# Nanobody Swaps Against a CENP-V/GFA Domain-Containing Protein

The target, a CENP-V/GFA domain-containing protein from Gammaproteobacteria: MHHFGKCLCGAVRYQISGPITDVIYCHCSQCKKQSGSAFMAFGSVKHTALQISGADSLQSYCASENAERKFCRNCGSTLFWQHCGNYGKTYSCFALGTLDTEFKPQDWQHYYTDDKASWFEIQDGHRQYGTEP

The starting nanobody (both chains are numbered sequentially): DVQLVESGGGVVQPGGSLRLSCVASGYTVNEMYVGWYRQAPGKEREKVAHIMPAGFEGYADSAKGRFTISRDESKNTVYLQMNSLRPEDTAAYYCRAEPKTTKGSYWGQGTLVTVSS

A model of the two together, with the target as the first chain:
């Protein structure tokens, strides 16, 4: 399994040498603000399968203690999301929209749909987790 | 069918710690939403913490900084580590699971936590 991607300007590039294990459409408020979209679509890979070139052009932002959000300082492209808990010890997340290689996920899930944008409707039939009690 | 069995509850003094376990059977914990919920006498059940199938954690405000949810796939178990316990944490604690591939939810029978001197 080999995938390649980059930011809009090309300063940050990456390759993936393993399977994309999860595809998640995250509707939480922070992901909406980071992406400027109804949700942030990202894929998960083992961090040992992710190789980054041009890391000098990455900038990080921590809106909360939960995650580090990485983007290109030159063009602004959202690239990575790094969980700060146990998940992040094994996995790294990358923005699906930055892939240059073809990828056809078998499934995906919607997380945190209680925060879904009022102007967007989910119509794909995939599993949704609202996280309400 | 998924079955969930909680354990690890007990009586502790304020400031103490407990670790709750939720052992699952019938489905792998890494393929399920799992949440810890609690219900004190006379109150509605409330979420305390959750872990998504992919592994992302979330916490209620009352639990942040004191409680940690985790899972161990090899034991098919989800844990809730509770530190700095307070009398208001006294409740029956339940785990709830929602598998990725089915729309049902499943509850354990609960484990009692009492925080008192």

Every structure, gain and loss described here was computed rather than measured.

## 1. Ala54→Leu and Glu57→Gly

These CDR2 swaps were predicted to diminish binding. Leu54 reached the target's Ile24 and Tyr87 but no longer lay against Tyr111, although its backbone hydrogen bond there survived. Gly57, having no side chain, lost the hydrogen bond to target His83. Either swap could have been responsible, and the starting design remained the template.

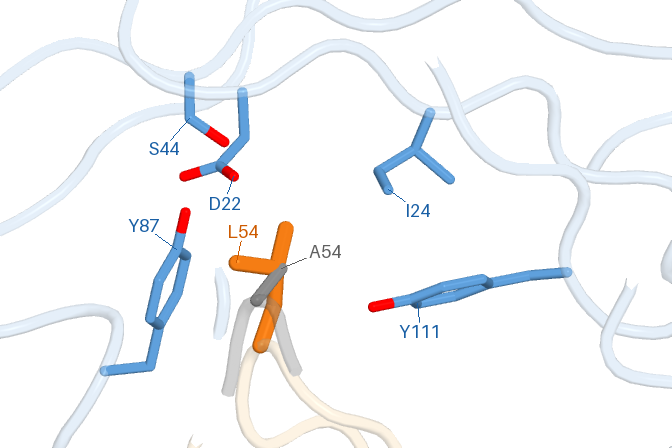
Ala54→Leu near target Asp22, Ile24, Tyr87 and Tyr111, with the old side chain gray, the new one orange and target residues blue. Each close-up shows one of several predicted models, with close polar atoms joined by dashes; a bond that most other predictions lack is treated as absent in the text.

## 2. Ala54→Phe

Alone, this swap was predicted to diminish binding sharply. The ring kept alanine's contacts with target Asp22 and Tyr111 and added Ile24, Ser44 and Tyr87. Elsewhere, however, the binder's His50, Glu57 and Glu98 lost interactions. Within this template, accommodating the ring may have unsettled the surrounding interface, and the swap was dropped.

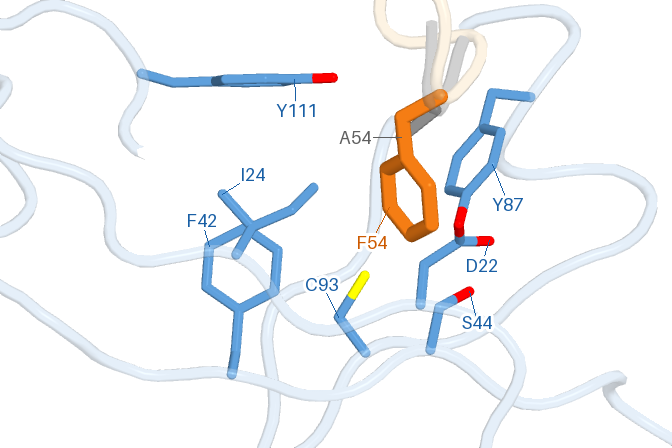
Ala54→Phe among target Asp22, Ile24, Ser44, Tyr87 and Tyr111.

## 3. Met52→Tyr and Pro99→Gly

Predicted binding diminished with this pair, so the template stood. In CDR2, Tyr52 gained contact with target Tyr112 and a hydrogen bond to Thr131, but gave up methionine's contact with Tyr129. Position 99 only grazed the target before and after, though glycine may have loosened CDR3.

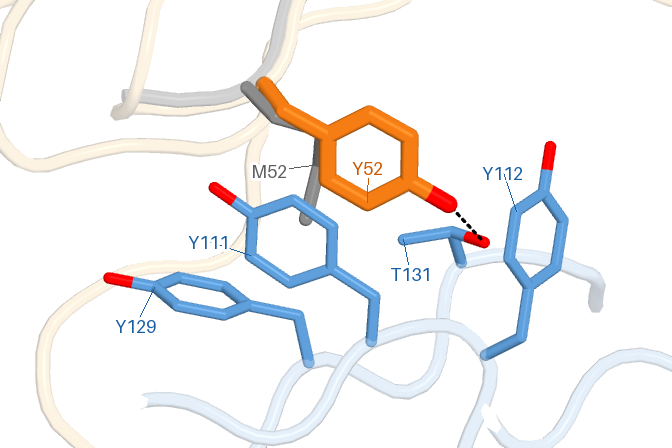
Met52→Tyr beside target Tyr111, Tyr112, Tyr129 and Thr131.

## 4. Gly55→Phe

This CDR2 swap was predicted to diminish binding greatly and was discarded. Gly55 had only brushed target Tyr87, and the variant could not be placed reliably on the target. Glycine permits backbone angles that other residues resist, which this loop may have needed.

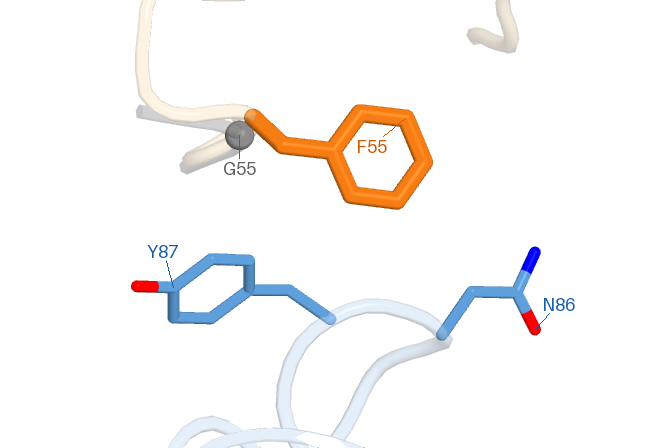
Gly55→Phe near target Asn86 and Tyr87.

## 5. Phe56→Tyr

Adding a hydroxyl to this CDR2 ring was predicted to diminish binding. Phe56 had nestled among target Ile24, Phe42, Trp81, Tyr87, Cys93 and Tyr111. Tyr56 lost Ile24, Phe42 and Cys93, touching His83 and Tyr112 instead. The pocket's nonpolar interior probably disfavored the hydroxyl, and phenylalanine stayed.

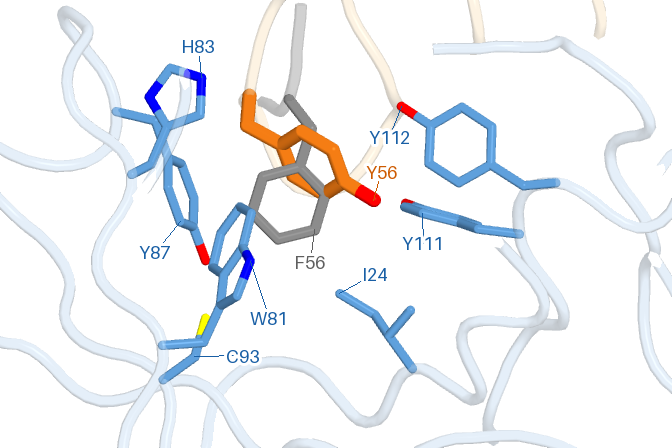
Phe56→Tyr among target Ile24, Trp81, His83, Tyr87, Cys93 and Tyr111.

## 6. Pro53→Thr, Glu57→Thr and Arg96→Asn

Together, these swaps were predicted to diminish binding severely, and none was kept. In CDR2, Pro53 had rested against target Tyr111 and Tyr129, and Glu57 had hydrogen-bonded to His83. CDR3's Arg96 had made no lasting contact. With no dependable bound structure for the variant, the cause remained unclear.

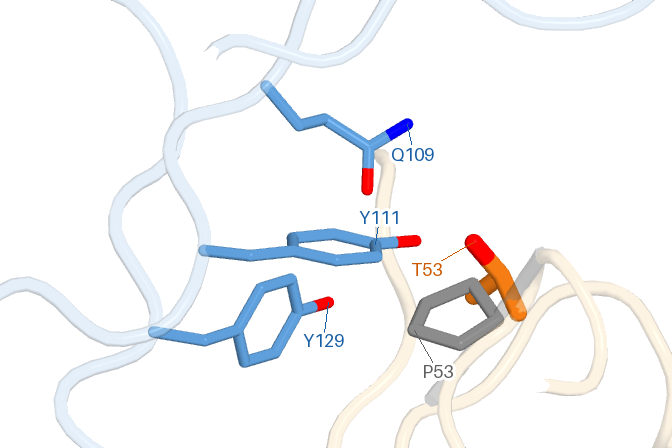
Pro53→Thr, overlaid on the template's pose, near target Gln109, Tyr111 and Tyr129.

## 7. Tyr33→Leu and Phe56→Pro

The variant was predicted to diminish binding and was set aside. In CDR1, Leu33 preserved the contact with target Tyr129. Pro56, however, retained only Tyr87 from the pocket that phenylalanine had filled, making the vacated pocket the likelier cause.

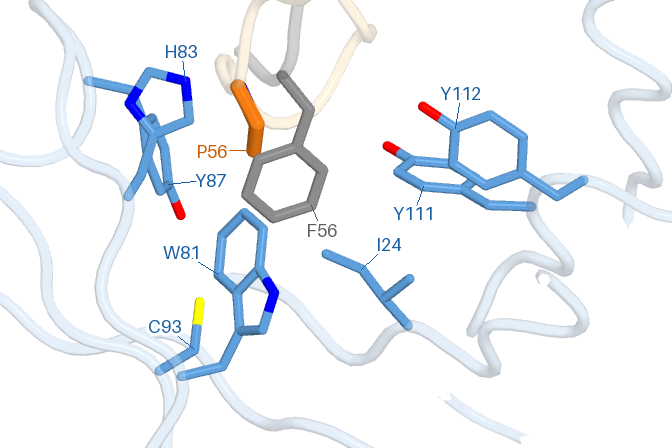
Phe56→Pro near target Ile24, Trp81, Tyr87, Cys93 and Tyr111.

## 8. Tyr33→Phe and Ala54→Phe

Binding was predicted to diminish, leaving the template unchanged. Phe33 met target Tyr129 as tyrosine had. Phe54 added Ile24, while the binder's His50 lost its contact with target Thr131. The setback was milder than with Phe54 alone, hinting that its effect depended on other binder positions.

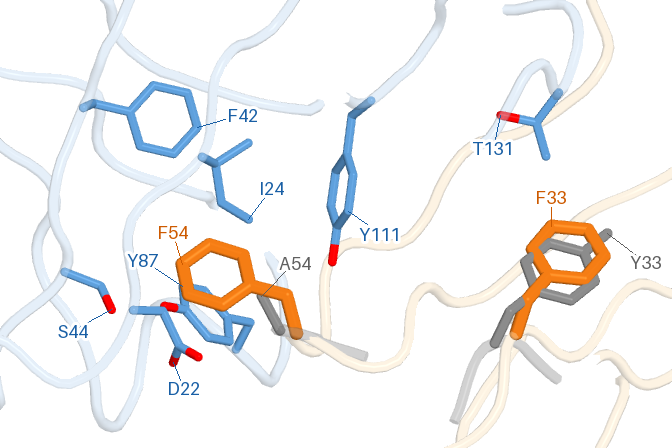
Ala54→Phe and Tyr33→Phe, with target Asp22, Ile24, Tyr111 and Thr131.

## 9. Tyr33→Leu and Lys100→Asp

This pair was predicted to boost binding greatly and became the template. Leu33 touched target Thr131 as well as Tyr129. In CDR3, Lys100 had lain against target Gln109, whereas Asp100 sat against Arg127. A negative charge plausibly suited that arginine, although the binder's Glu98 lost its salt bridge to it. Neither swap was tested alone, so the credit could not be divided.

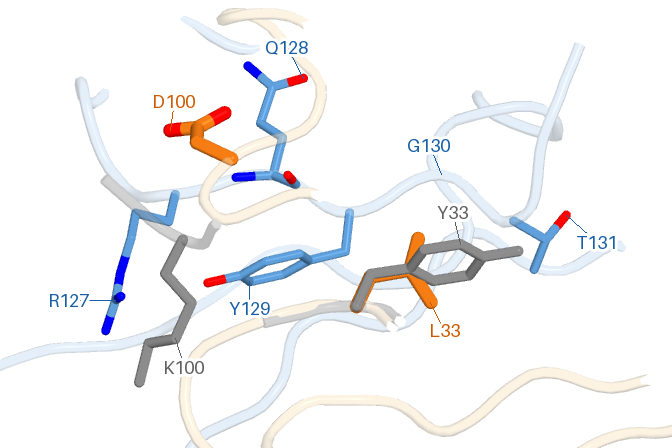
Lys100→Asp and Tyr33→Leu, with the old binder overlaid on the new pose, near target Arg127, Tyr129 and Thr131.

## 10. Met52→Phe, Ala54→Phe and Glu98→Ala

Predicted binding received a boost from these swaps, and all were carried forward. Phe52 kept methionine's contacts with target Tyr111, Tyr112 and Tyr129 and added Thr131, an aromatic setting well suited to a ring. Phe54 extended to Asp22, Ile24 and Gln109 while preserving the backbone hydrogen bond to Tyr111. Glu98 had only skimmed the target in this template, so trimming it probably cost little. Phe54 had featured in earlier setbacks, which again suggested that context mattered.

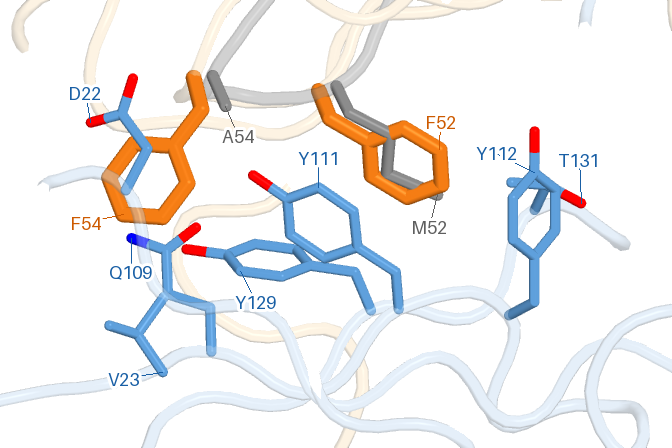
Ala54→Phe and Met52→Phe near target Asp22, Gln109, Tyr111, Tyr112, Tyr129 and Thr131.

## 11. Phe52→Leu and Asp100→Lys

These swaps were predicted to diminish binding steeply and were not adopted. Leu52 held target Tyr111 and Tyr112 but no longer reached Tyr129 or Thr131. Lys100 made only glancing contacts, perhaps because its positive charge was unwelcome beside target Arg127. Both losses could have contributed.

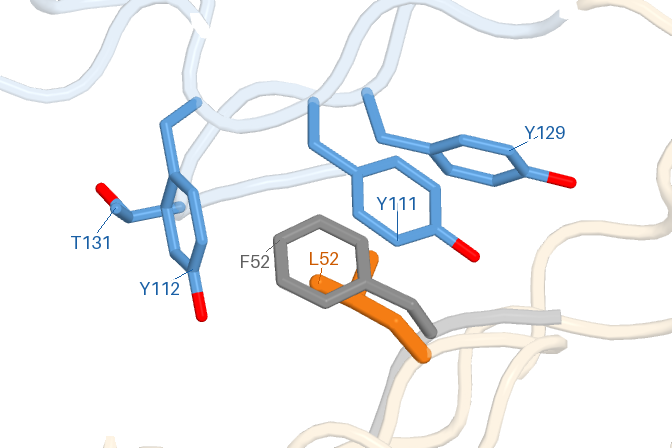
Phe52→Leu beside target Tyr111, Tyr112, Tyr129 and Thr131.

## 12. Glu31→Pro, Leu33→Met and Phe54→Pro

The predictions showed greatly diminished binding, and the template stood. In CDR1, Pro31 retained the backbone hydrogen bond to target Arg127, while Met33 lost Thr131. Pro54 kept only Asp22. Proline has no backbone NH, which may explain why the hydrogen bond to target Tyr111 vanished. The binder's neighboring Pro53 also lost its hold on Gln109 and Tyr111.

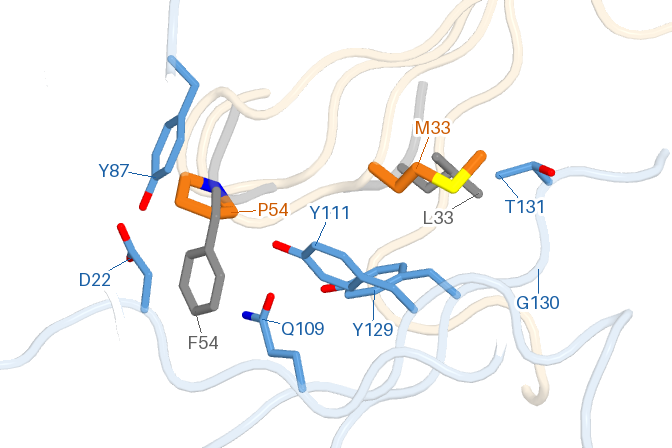
Phe54→Pro and Leu33→Met near target Asp22, Gln109, Tyr111, Tyr129 and Thr131.

## 13. Lys103→Trp

This single CDR3 swap was predicted to boost binding and joined the template. Lys103 had made no persistent contact, whereas Trp103 lay against target Arg127. An indole ring can interact favorably with arginine's flat, cationic end, and removing lysine may also have eased repulsion. The binder's Glu57 and Arg96 gained hydrogen bonds to the target backbone, while Glu31 lost its own.

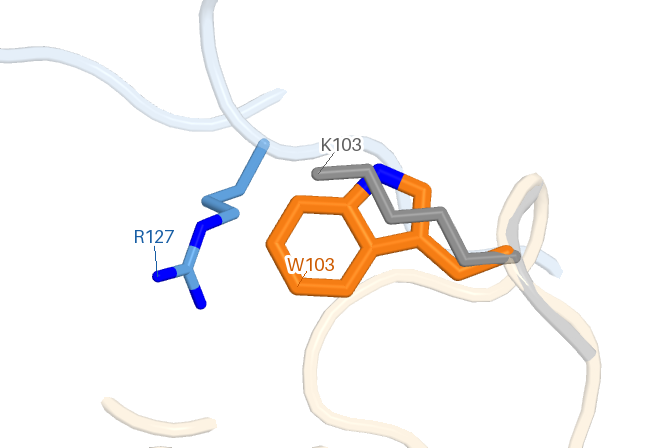
Lys103→Trp beside target Arg127.

## 14. Gly55→Phe, Thr102→Ser and Trp103→Tyr

This combination was predicted to diminish binding markedly and was dropped. Phe55 reached target Ile24, Trp81 and Tyr87, but the smaller CDR3 residues disengaged: Ser102 from Gln128 and Tyr103 from Arg127. Those losses, loop strain from replacing glycine, or both may have outweighed the new contacts.

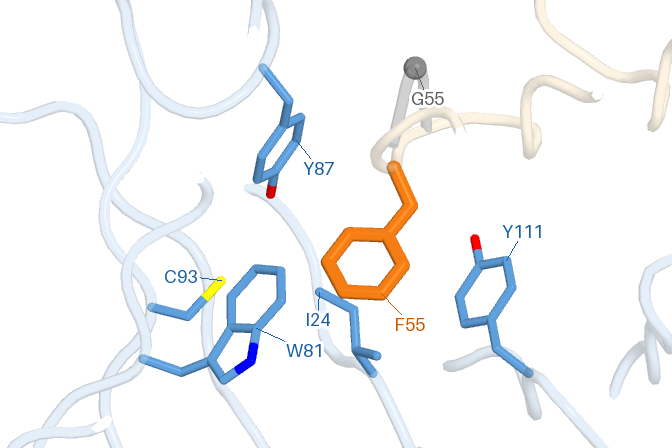
Gly55→Phe near target Ile24, Trp81 and Tyr87.

## 15. Phe52→Trp and Phe54→Tyr

Enlarging both rings was predicted to diminish binding heavily, so the phenylalanines stayed. Phe52 had fitted against the target's tyrosines and Phe54 against Asp22, Ile24 and Gln109. The variant yielded no trustworthy binding arrangement, leaving crowding or an ill-placed polar group as possible explanations.

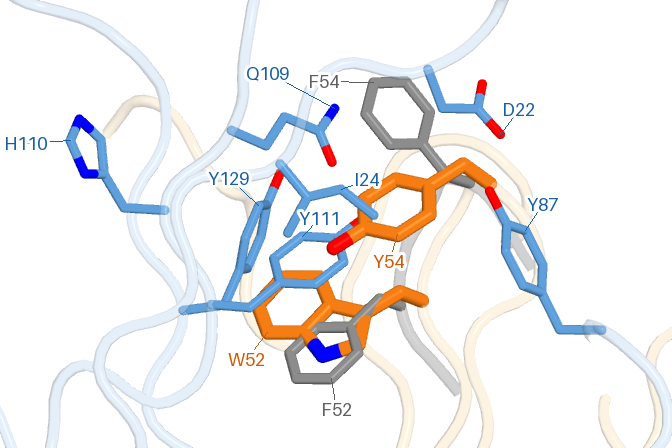
Phe54→Tyr and Phe52→Trp, overlaid on the template's pose, near target Asp22, Ile24, Tyr111 and Tyr129.

## 16. Tyr27→Leu, Pro53→Met and Arg96→Lys

A large drop in binding was predicted, and the swaps were discarded. CDR1's Tyr27 had hydrogen-bonded to target Arg127, which leucine's side chain could not do. Pro53 had touched Gln109, Tyr111 and Tyr129, and Arg96 had hydrogen-bonded to the backbone of Gly130, Thr131 and Glu132. The variant's placement was too uncertain to show which swap mattered most.

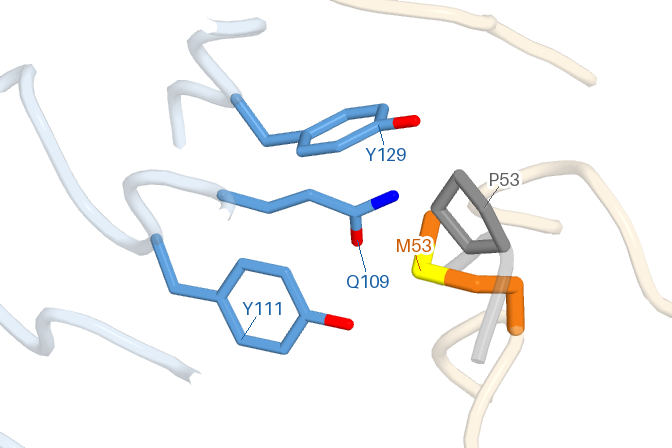
Pro53→Met near target Gln109, Tyr111 and Tyr129.

## The resulting design and the target's preferences

Variant 13 was the best overall, with a confidently modelled interface and far stronger predicted binding than the start. It carried Tyr33→Leu, Met52→Phe, Ala54→Phe, Glu98→Ala, Lys100→Asp and Lys103→Trp.

Its sequence: DVQLVESGGGVVQPGGSLRLSCVASGYTVNEMLVGWYRQAPGKEREKVAHIFPFGFEGYADSAKGRFTISRDESKNTVYLQMNSLRPEDTAAYYCRAAPDTTWGSYWGQGTLVTVSS

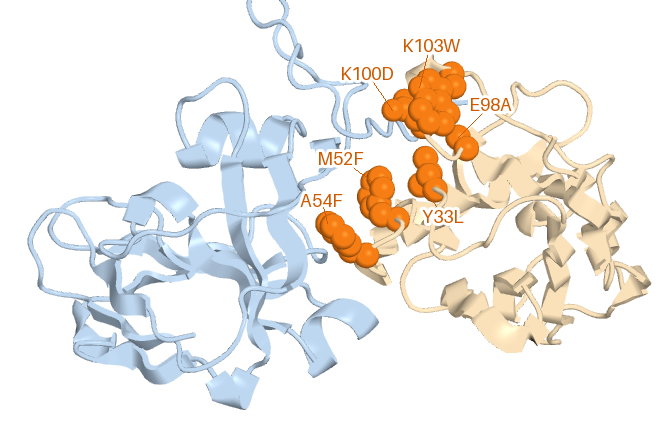
The final complex, with the target pale blue, the binder pale orange and the changed side chains as orange spheres.

The predictions favored a largely nonpolar CDR2. The binder's Phe56 filled the pocket around target Ile24, Phe42 and Trp81, while Phe52 and Pro53 covered Tyr111 and Tyr129. Position 54 kept a backbone hydrogen bond to Tyr111, with phenylalanine favored there only alongside other swaps.

Along the target's loop from Arg127 to Pro133, the favored design placed acidic Asp100 and aromatic Trp103 beside Arg127, and nonpolar Leu33 against Tyr129 and Thr131. The binder's Tyr27, Arg96 and Thr101 supplied hydrogen bonds, and framework Lys47 formed a salt bridge with target Glu132.

The predictions disfavored tyrosine at binder position 56 and phenylalanine at 55. On weaker evidence from combined swaps, they also argued against proline at 54 or 56, replacing Pro53, rings larger than phenylalanine at 52 or 54, and lysine at 100 near the target's Arg127.